# Substitutions in a minibinder against HadB

The target is the (3R)-hydroxyacyl-ACP dehydratase subunit HadB from *Roseovarius indicus*, possibly a single domain of it. The site combines a strand available for backbone pairing with a neighboring helical surface.

Target sequence: MSHEPITWGPLRLEDFVRYAGASGDFNPLHYDRDHAQGAGMPDVIAQGMFSMGLLASSLETWFGTGRVSELSVRFRAPAFVGDSLVARVEEAGDGRVSVTLKRDDTEIVSGRAVIGAKRDG

Starting binder, 81 residues: MFEEYEVTFKSFGSNPEEIFESFKKEVKDLDPNSPEFKKRVKFAQNFLGYFVYMAEKKGDDPEYIKKVRELARELRRRFPV

Modelled complex:
Amino acid sequence: MSHEPITWGPLRLEDFVRYAGASGDFNPLHYDRDHAQGAGMPDVIAQGMFSMGLLASSLETWFGTGRVSELSVRFRAPAFVGDSLVARVEEAGDGRVSVTLKRDDTEIVSGRAVIGAKRDG
Amino acid sequence: MFEEYEVTFKSFGSNPEEIFESFKKEVKDLDPNSPEFKKRVKFAQNFLGYFVYMAEKKGDDPEYIKKVRELARELRRRFPV
């Protein structure tokens, strides 16, 4: 089975703005650089759920729509405008997988998922 | 510092209506003033928002885009945070 890494981005400020409108999350951290820098970030940051959504889309690409029965994720670090994020998956057996979304060596989101129906469980 | 949280999805890739209905079941027993309720509302809003974002980015189904936008708006109206 081919589970080639998937690259997302480079992330654009437009992506964060469109997602803000779609989600209703208008926290200025996601679109106002002065505000984000005043809050201690080097630049605007993606919404956390935006980054998780990229992992979710990656899982659908690898395994097919509707085949992921469970996904649990942890946020590790913010994603910024200009980032290219690489999604990777590693099988852990029994339909379980570990997934990561990374900017270079930095994990942005890590998680675990269950793929397909559990038949032996 | 950076807050870690765990989010669990079931029936990934289901249509947005099923996601909305599943969310309603998950929160019916929660205290609306609780942190758990607010967390799940924000999660559902962002999840439906992701469907809107991706559908618009694909530029594929105007009827689908209109439908998922309507669901996202309804969720925000019924469960404000």

The binder's first strand pairs with target Leu71 and Val73, while its second helix lies across target Tyr19, Met49 and Gly53. The structures and binding effects described here may be plausible, but all are computed and none is measured. Residues belong to the binder unless identified as the target's.

## Variant 1: Met1Asn, Ser14Met, Tyr50Phe

Asparagine in place of Met1, methionine in place of Ser14 and phenylalanine in place of Tyr50 give a predicted gain over the start. Without its hydroxyl, helix residue 50 loses hydrogen bonds to target Gly53 and Ser57, but its ring now meets target Phe50 and Leu54. In the loops, Met14 grazes target Arg119 and Asn1 finds no lasting partner. Nonpolar contact may compensate for the lost bonds, though no substitution is isolated. This becomes the running best.

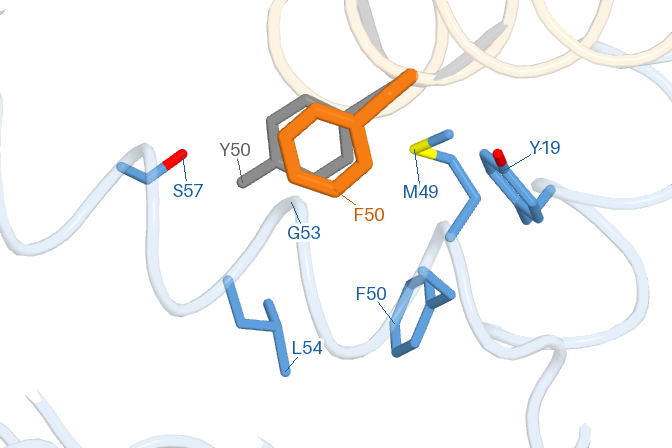
Phenylalanine (orange) in place of Tyr50 (gray), with target residues including Tyr19, Gly53 and Ser57 in blue. The close-ups each come from a single predicted structure, whose polar contacts are dashed; some don't hold up in repeat predictions, and the text doesn't count them.

## Variant 2: Glu3Asp, Glu4Arg, Phe9Val

Aspartate in place of Glu3, arginine in place of Glu4 and valine in place of Phe9 leave the prediction about level. Val9 keeps the backbone bond to target Leu71 and shifts its packing to target Met52, while Arg4 pairs with the backbone of target Phe75. Position 9 apparently needs no ring. The running best stands.

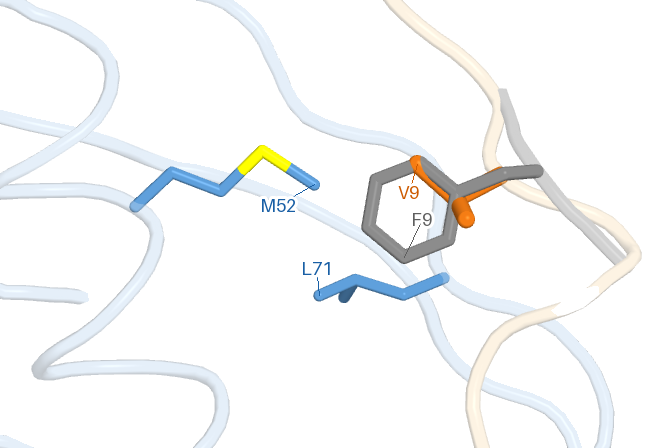
Valine in place of Phe9, with target Met52 and Leu71.

## Variant 3: Glu4Gly, Tyr5Glu, Phe9Ile, Phe12Ala

The calculation favors glycine in place of Glu4, glutamate in place of Tyr5, isoleucine in place of Phe9 and alanine in place of Phe12. Gly4 hydrogen-bonds to target Arg74 and Phe75, and Ile9 rests against target Met52. Ala12 gives up a broad hydrophobic contact and makes a backbone bond to target Arg119. Better strand pairing may outweigh the lost ring contacts. All four are carried forward.

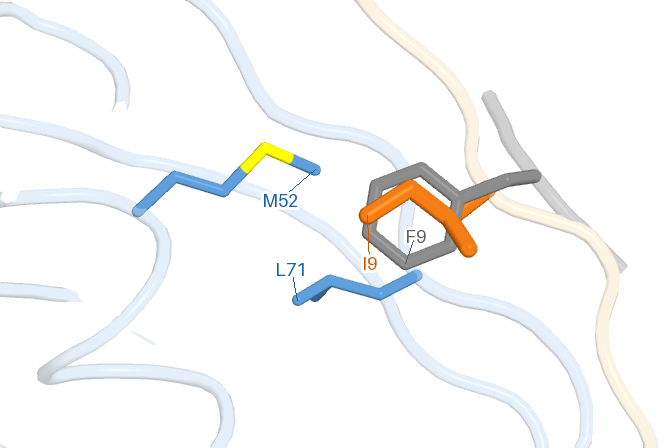
Isoleucine in place of Phe9, with target Met52 and Leu71.

## Variant 4: Glu3Ile, Phe50Tyr

Isoleucine in place of Glu3, with tyrosine in place of Phe50, is expected to help. Loop residue 3, previously almost unengaged, now lies against target Arg76 and Ala77. The restored hydroxyl bonds to target Ser57 and the backbone of target Gly53. Asn1 also engages target Gln47, Gly48 and Met49, although Phe2 loses contacts. The benefit could come from either region, and both substitutions are kept.

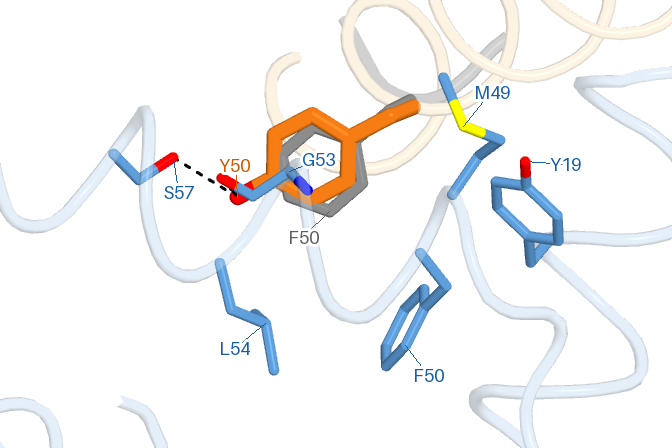
Tyrosine in place of Phe50, with target Gly53, Leu54 and Ser57.

## Variant 5: Phe47Thr, Tyr53Met

Threonine in place of Phe47 and methionine in place of Tyr53 bring a large predicted loss. Thr47 retains little of the ring's contact with target Met49 and Met52. Met53 still reaches target Tyr19 and Phe50 but leaves target Asp15 and Arg18. Removing two aromatics probably leaves the helix face poorly filled. Neither is kept.

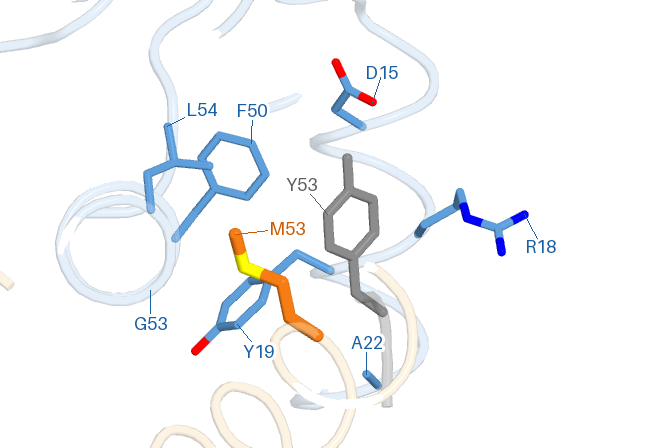
Methionine in place of Tyr53, with target Asp15, Arg18 and Tyr19.

## Variant 6: Gly13Trp, Val52Ile

Tryptophan in place of Gly13, with isoleucine in place of Val52, is strongly disfavored by the calculation. Trp13 gains hydrophobic contacts but loses glycine's backbone bond to target Val68, and Asn1 loses its hydrogen bonds. Residue 52 meets target Ala22 either way. The loop may accommodate a bulky residue poorly. Both are dropped.

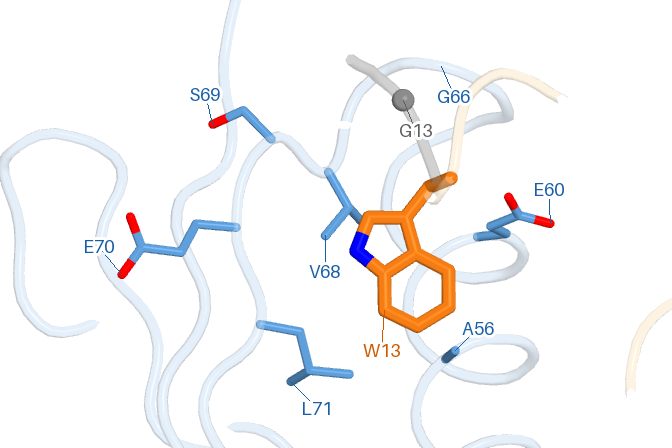
Tryptophan in place of Gly13, with target Ala56, Val68 and Leu71.

## Variant 7: Phe43Asp, Asn46Ala

Aspartate in place of Phe43 and alanine in place of Asn46 yield a predicted gain. Asp43 only skims target Met49, where the ring had rested. Ala46 keeps its backbone bond to target Tyr19 and contact with target Met49, but releases target Asp25 and Gln47. These reduced contacts do not explain the result. The pair joins the running best.

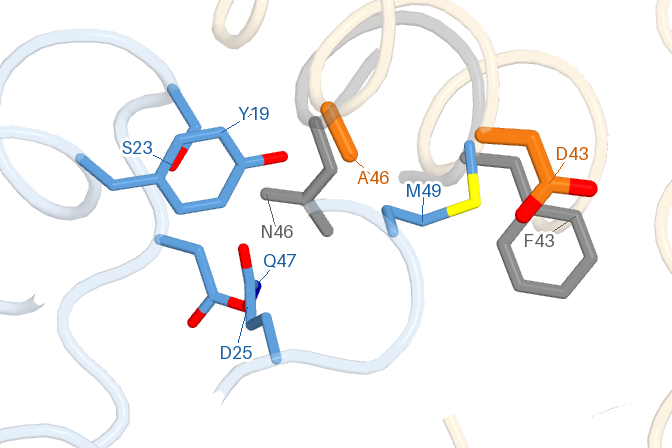
Alanine in place of Asn46 and aspartate in place of Phe43, with target Tyr19, Asp25 and Met49.

## Variant 8: Asn1Gln, Gln45Lys, Tyr50Phe

With glutamine in place of Asn1, lysine in place of Gln45 and phenylalanine in place of Tyr50, predicted binding hardly changes. Gln1 still bonds to the target backbone, and residue 45 stays peripheral. Phe50 trades hydrogen bonds for contact with target Tyr19 and Phe50, seemingly an even exchange. Nothing is carried forward.

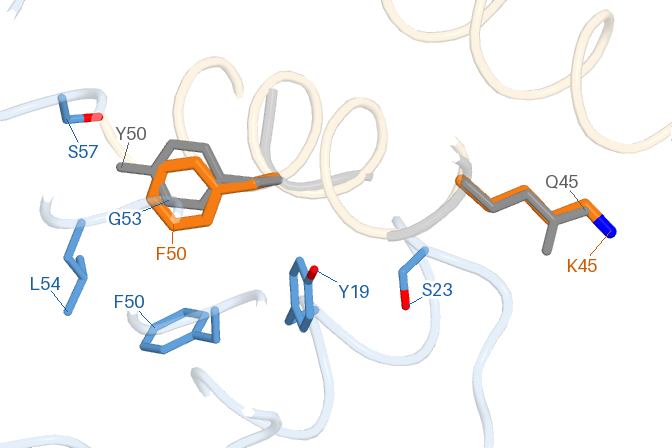
Phenylalanine in place of Tyr50 and lysine in place of Gln45, with target Tyr19, Ser23 and Ser57.

## Variant 9: Asn1Met, Ile3Ala, Tyr53Leu, Met54Ile

Methionine in place of Asn1, alanine in place of Ile3, leucine in place of Tyr53 and isoleucine in place of Met54 are expected to hurt badly. Residues 1 and 3 largely disengage, Leu53 loses target Asp15, and Ile54 loses target Trp8. Contact thins in two regions, so the cost cannot be assigned to one substitution. All are discarded.

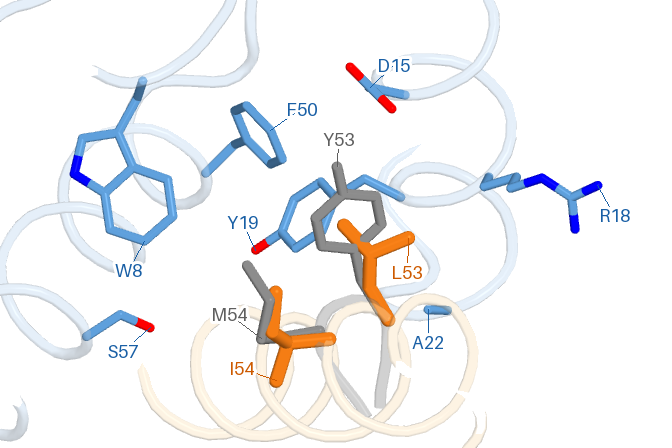
Leucine in place of Tyr53 and isoleucine in place of Met54, with target Trp8, Asp15 and Tyr19.

## Variant 10: Gln45Phe, Tyr53Asn

Phenylalanine in place of Gln45 and asparagine in place of Tyr53 produce a large predicted loss. The binder cannot be placed reliably, so its new contacts are unknown. Asparagine is plausibly too small and polar to replace a ring spanning target Asp15, Arg18, Tyr19 and Phe50. The running best is unchanged.

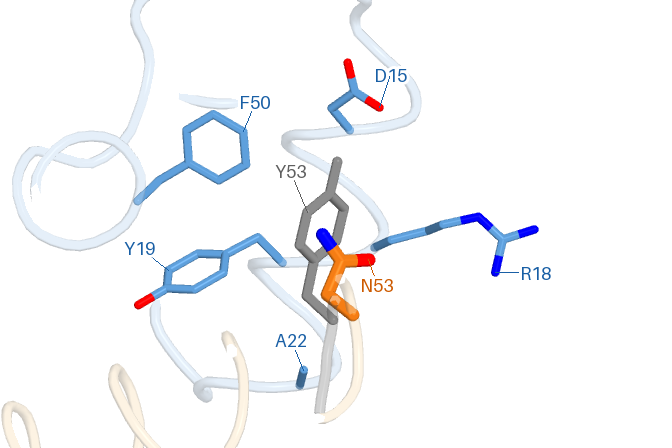
Asparagine in place of Tyr53, with target Asp15, Arg18 and Tyr19.

## Variant 11: Val52Glu, Arg76Gln

Glutamate in place of Val52 and glutamine in place of Arg76 are roughly neutral in the calculation. Glu52 maintains contact with target Ala22. Gln76, in the third helix, adds hydrogen bonds to the backbone of target Ala22 and Ser23, perhaps worth little where water competes. Neither is retained.

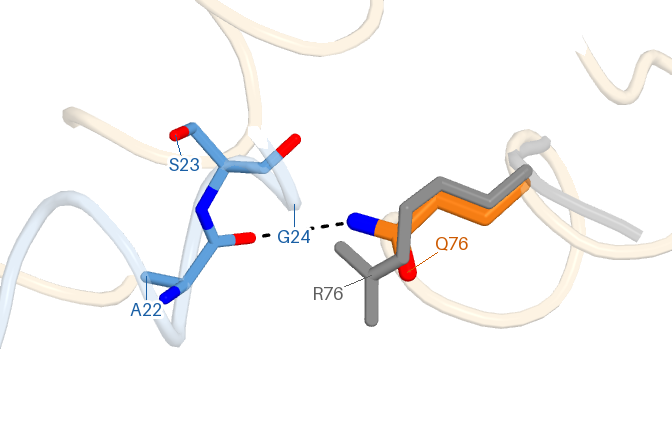
Glutamine in place of Arg76, with target Ala22, Ser23 and Gly24.

## Variant 12: Met14Asp, Asp43Phe

Aspartate in place of Met14, with phenylalanine in place of Asp43, is heavily disfavored by the calculation. Met14 had paired with target Val68 and touched target Glu70. Asp14 instead bonds to target Gly66 and sits near target Glu60, where charge repulsion is likely. Phe43 regains target Met49, but Asn1 loses contacts, so either substitution could contribute. Both are set aside.

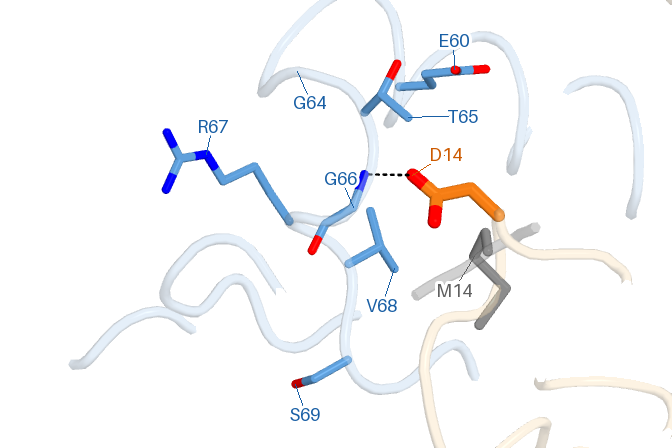
Aspartate in place of Met14, with target Glu60, Gly66 and Val68.

## Variant 13: Asn1Phe, Ile9Glu, Gly49Phe, Arg76Leu

Phenylalanine in place of both Asn1 and Gly49, glutamate in place of Ile9 and leucine in place of Arg76 give a large predicted loss. No trustworthy bound arrangement emerges. The old contacts suggest possible causes: a lost hydrogen bond at residue 1, a charge beside target Met52, or crowding near target Tyr19 and Ala22. None is kept.

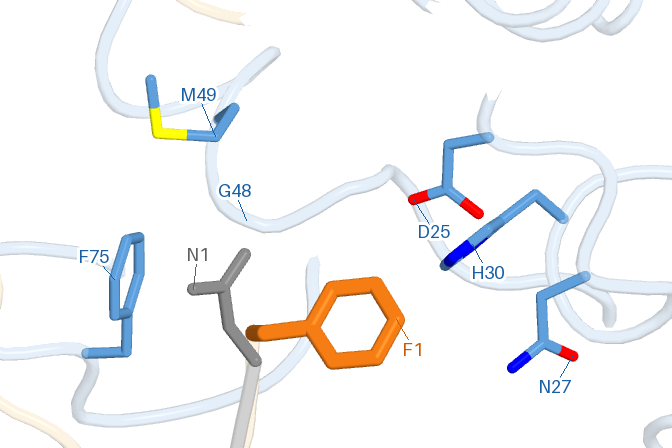
Phenylalanine in place of Asn1, with target Gly48, Met49 and Phe75.

## Variant 14: Val7Thr, Tyr53Phe

Threonine in place of Val7 and phenylalanine in place of Tyr53 make little predicted difference. Threonine, shaped like valine, preserves contact with target Met49, Met52 and Phe75. Phe53 loses the hydrogen bond to target Asp15 but keeps the ring's neighbors, suggesting that the ring matters more than the hydroxyl. The running best holds.

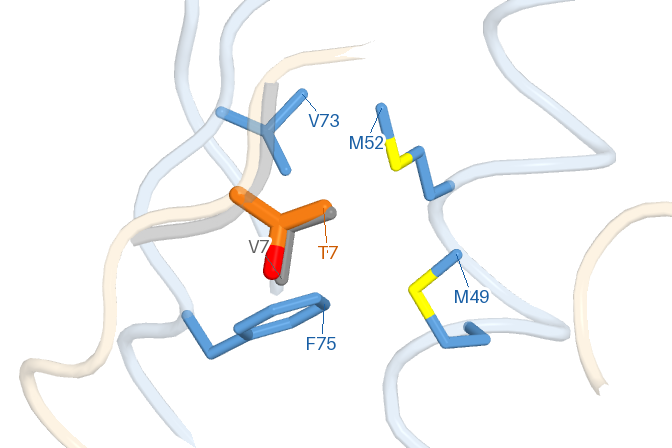
Threonine in place of Val7, with target Met49, Met52, Val73 and Phe75.

## Variant 15: Ile9Tyr, Lys10Phe, Ala12Arg

Tyrosine in place of Ile9, phenylalanine in place of Lys10 and arginine in place of Ala12 are expected to hurt. Tyr9 keeps its backbone pairing but leaves target Met52. Phe10 removes a positive charge beside target Glu70, while Arg12 adds one beside target Arg119. Packing and charge matching may both suffer, and the variant is dropped.

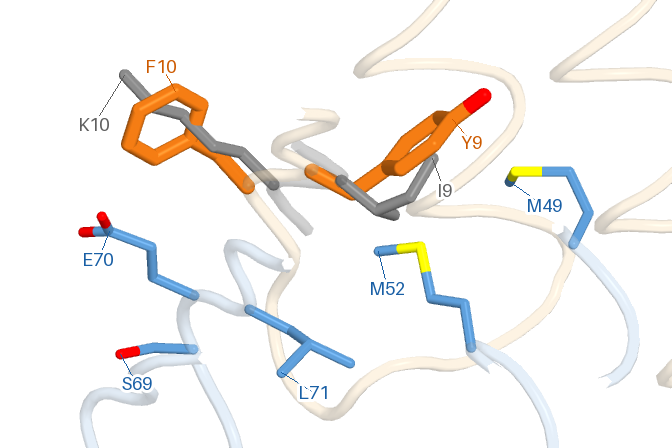
Tyrosine in place of Ile9 and phenylalanine in place of Lys10, with target Met52, Glu70 and Leu71.

## Variant 16: Ile3Tyr, Glu6Asp

Tyrosine in place of Ile3 and aspartate in place of Glu6 leave computed binding about the same. Tyr3 extends across target Phe75 through Pro78. The shorter Asp6 keeps the salt bridge to target Arg74 but loses the bond to target Ser72, possibly offsetting that extra contact. Neither goes forward.

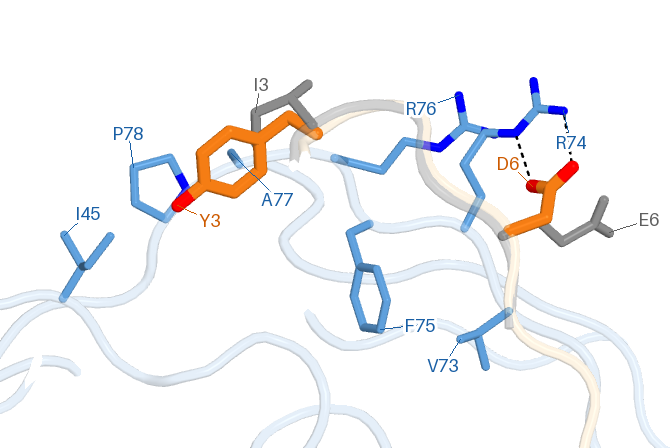
Tyrosine in place of Ile3 and aspartate in place of Glu6, with target Arg74, Arg76 and Pro78.

## Variant 17: Tyr50Phe, Met54Gln

For phenylalanine in place of Tyr50 and glutamine in place of Met54, the calculation shows no clear preference. Phe50 again exchanges hydrogen bonds for aromatic contacts. Gln54 leaves target Trp8 and takes over the bond to target Ser57, which may compensate. The running best stays.

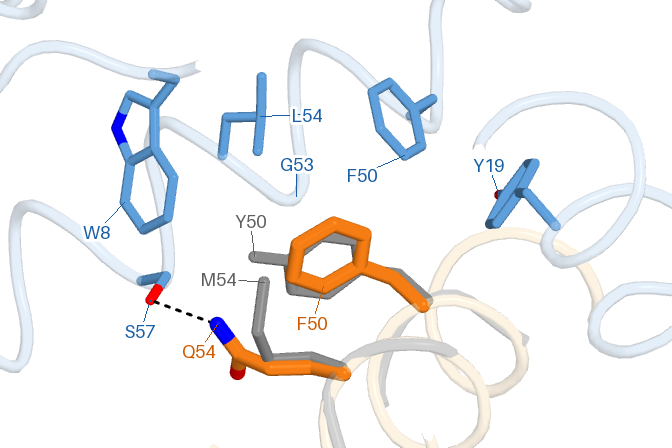
Phenylalanine in place of Tyr50 and glutamine in place of Met54, with target Trp8, Tyr19 and Ser57.

## Variant 18: Thr8Ile, Glu18Arg

Isoleucine in place of Thr8 and arginine in place of Glu18 have essentially no predicted effect. Ile8 still lies against target Glu70 and Ser72, so threonine's hydrogen bond to the latter seems dispensable. Residue 18, in the first helix, makes no persistent target contact in either form. Neither is adopted.

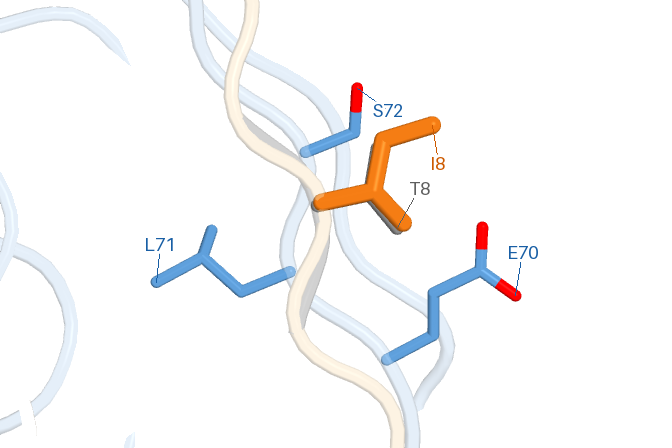
Isoleucine in place of Thr8, with target Glu70, Leu71 and Ser72.

## The final design

Variant 7 is the overall best, with a large predicted gain over the start and a confidently modelled interface. It carries Asn1, Ile3, Gly4, Glu5, Ile9, Ala12, Met14, Asp43 and Ala46, with Tyr50 restored.

Final sequence: NFIGEEVTIKSAGMNPEEIFESFKKEVKDLDPNSPEFKKRVKDAQAFLGYFVYMAEKKGDDPEYIKKVRELARELRRRFPV

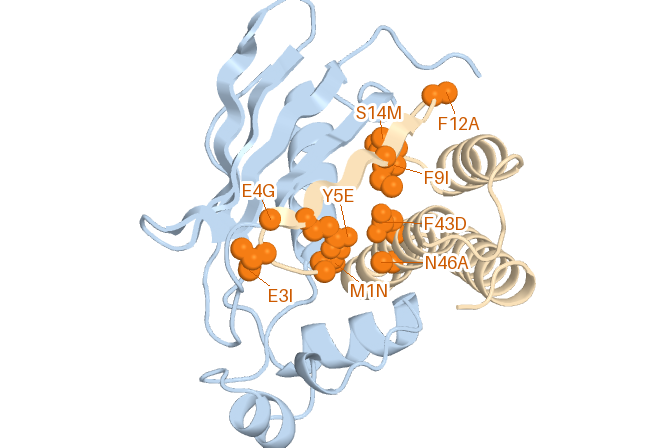
The final complex, with the target pale blue, the binder pale orange and side chains that differ from the start as orange spheres.

## What this target wants

Every variant combines substitutions, so preferences at single positions are inferences. The predictions favor a binder strand paired along target Ser69 to Phe75, with compact branched side chains at positions 7 and 9 facing target Met52 and an acid at 6 for target Arg74. Flanking it, they favor an amide at 1, a sizeable hydrophobic residue at 3, small residues at 12 and 13, and methionine at 14.

On the helix, they favor an aromatic ring at 53 against target Arg18, Tyr19 and Phe50, and another at 50 over target Gly53. Tyrosine or phenylalanine appears to serve at either. Phe47 covers target Met49 and Met52, and Asp43 and Ala46 are favored as a pair.

The combinations predicted to hurt point to what to avoid: losing the rings at 47 and 53, adding bulk at 13 or 49, putting a charge at 9, or placing like charges beside target Glu60 and Arg119.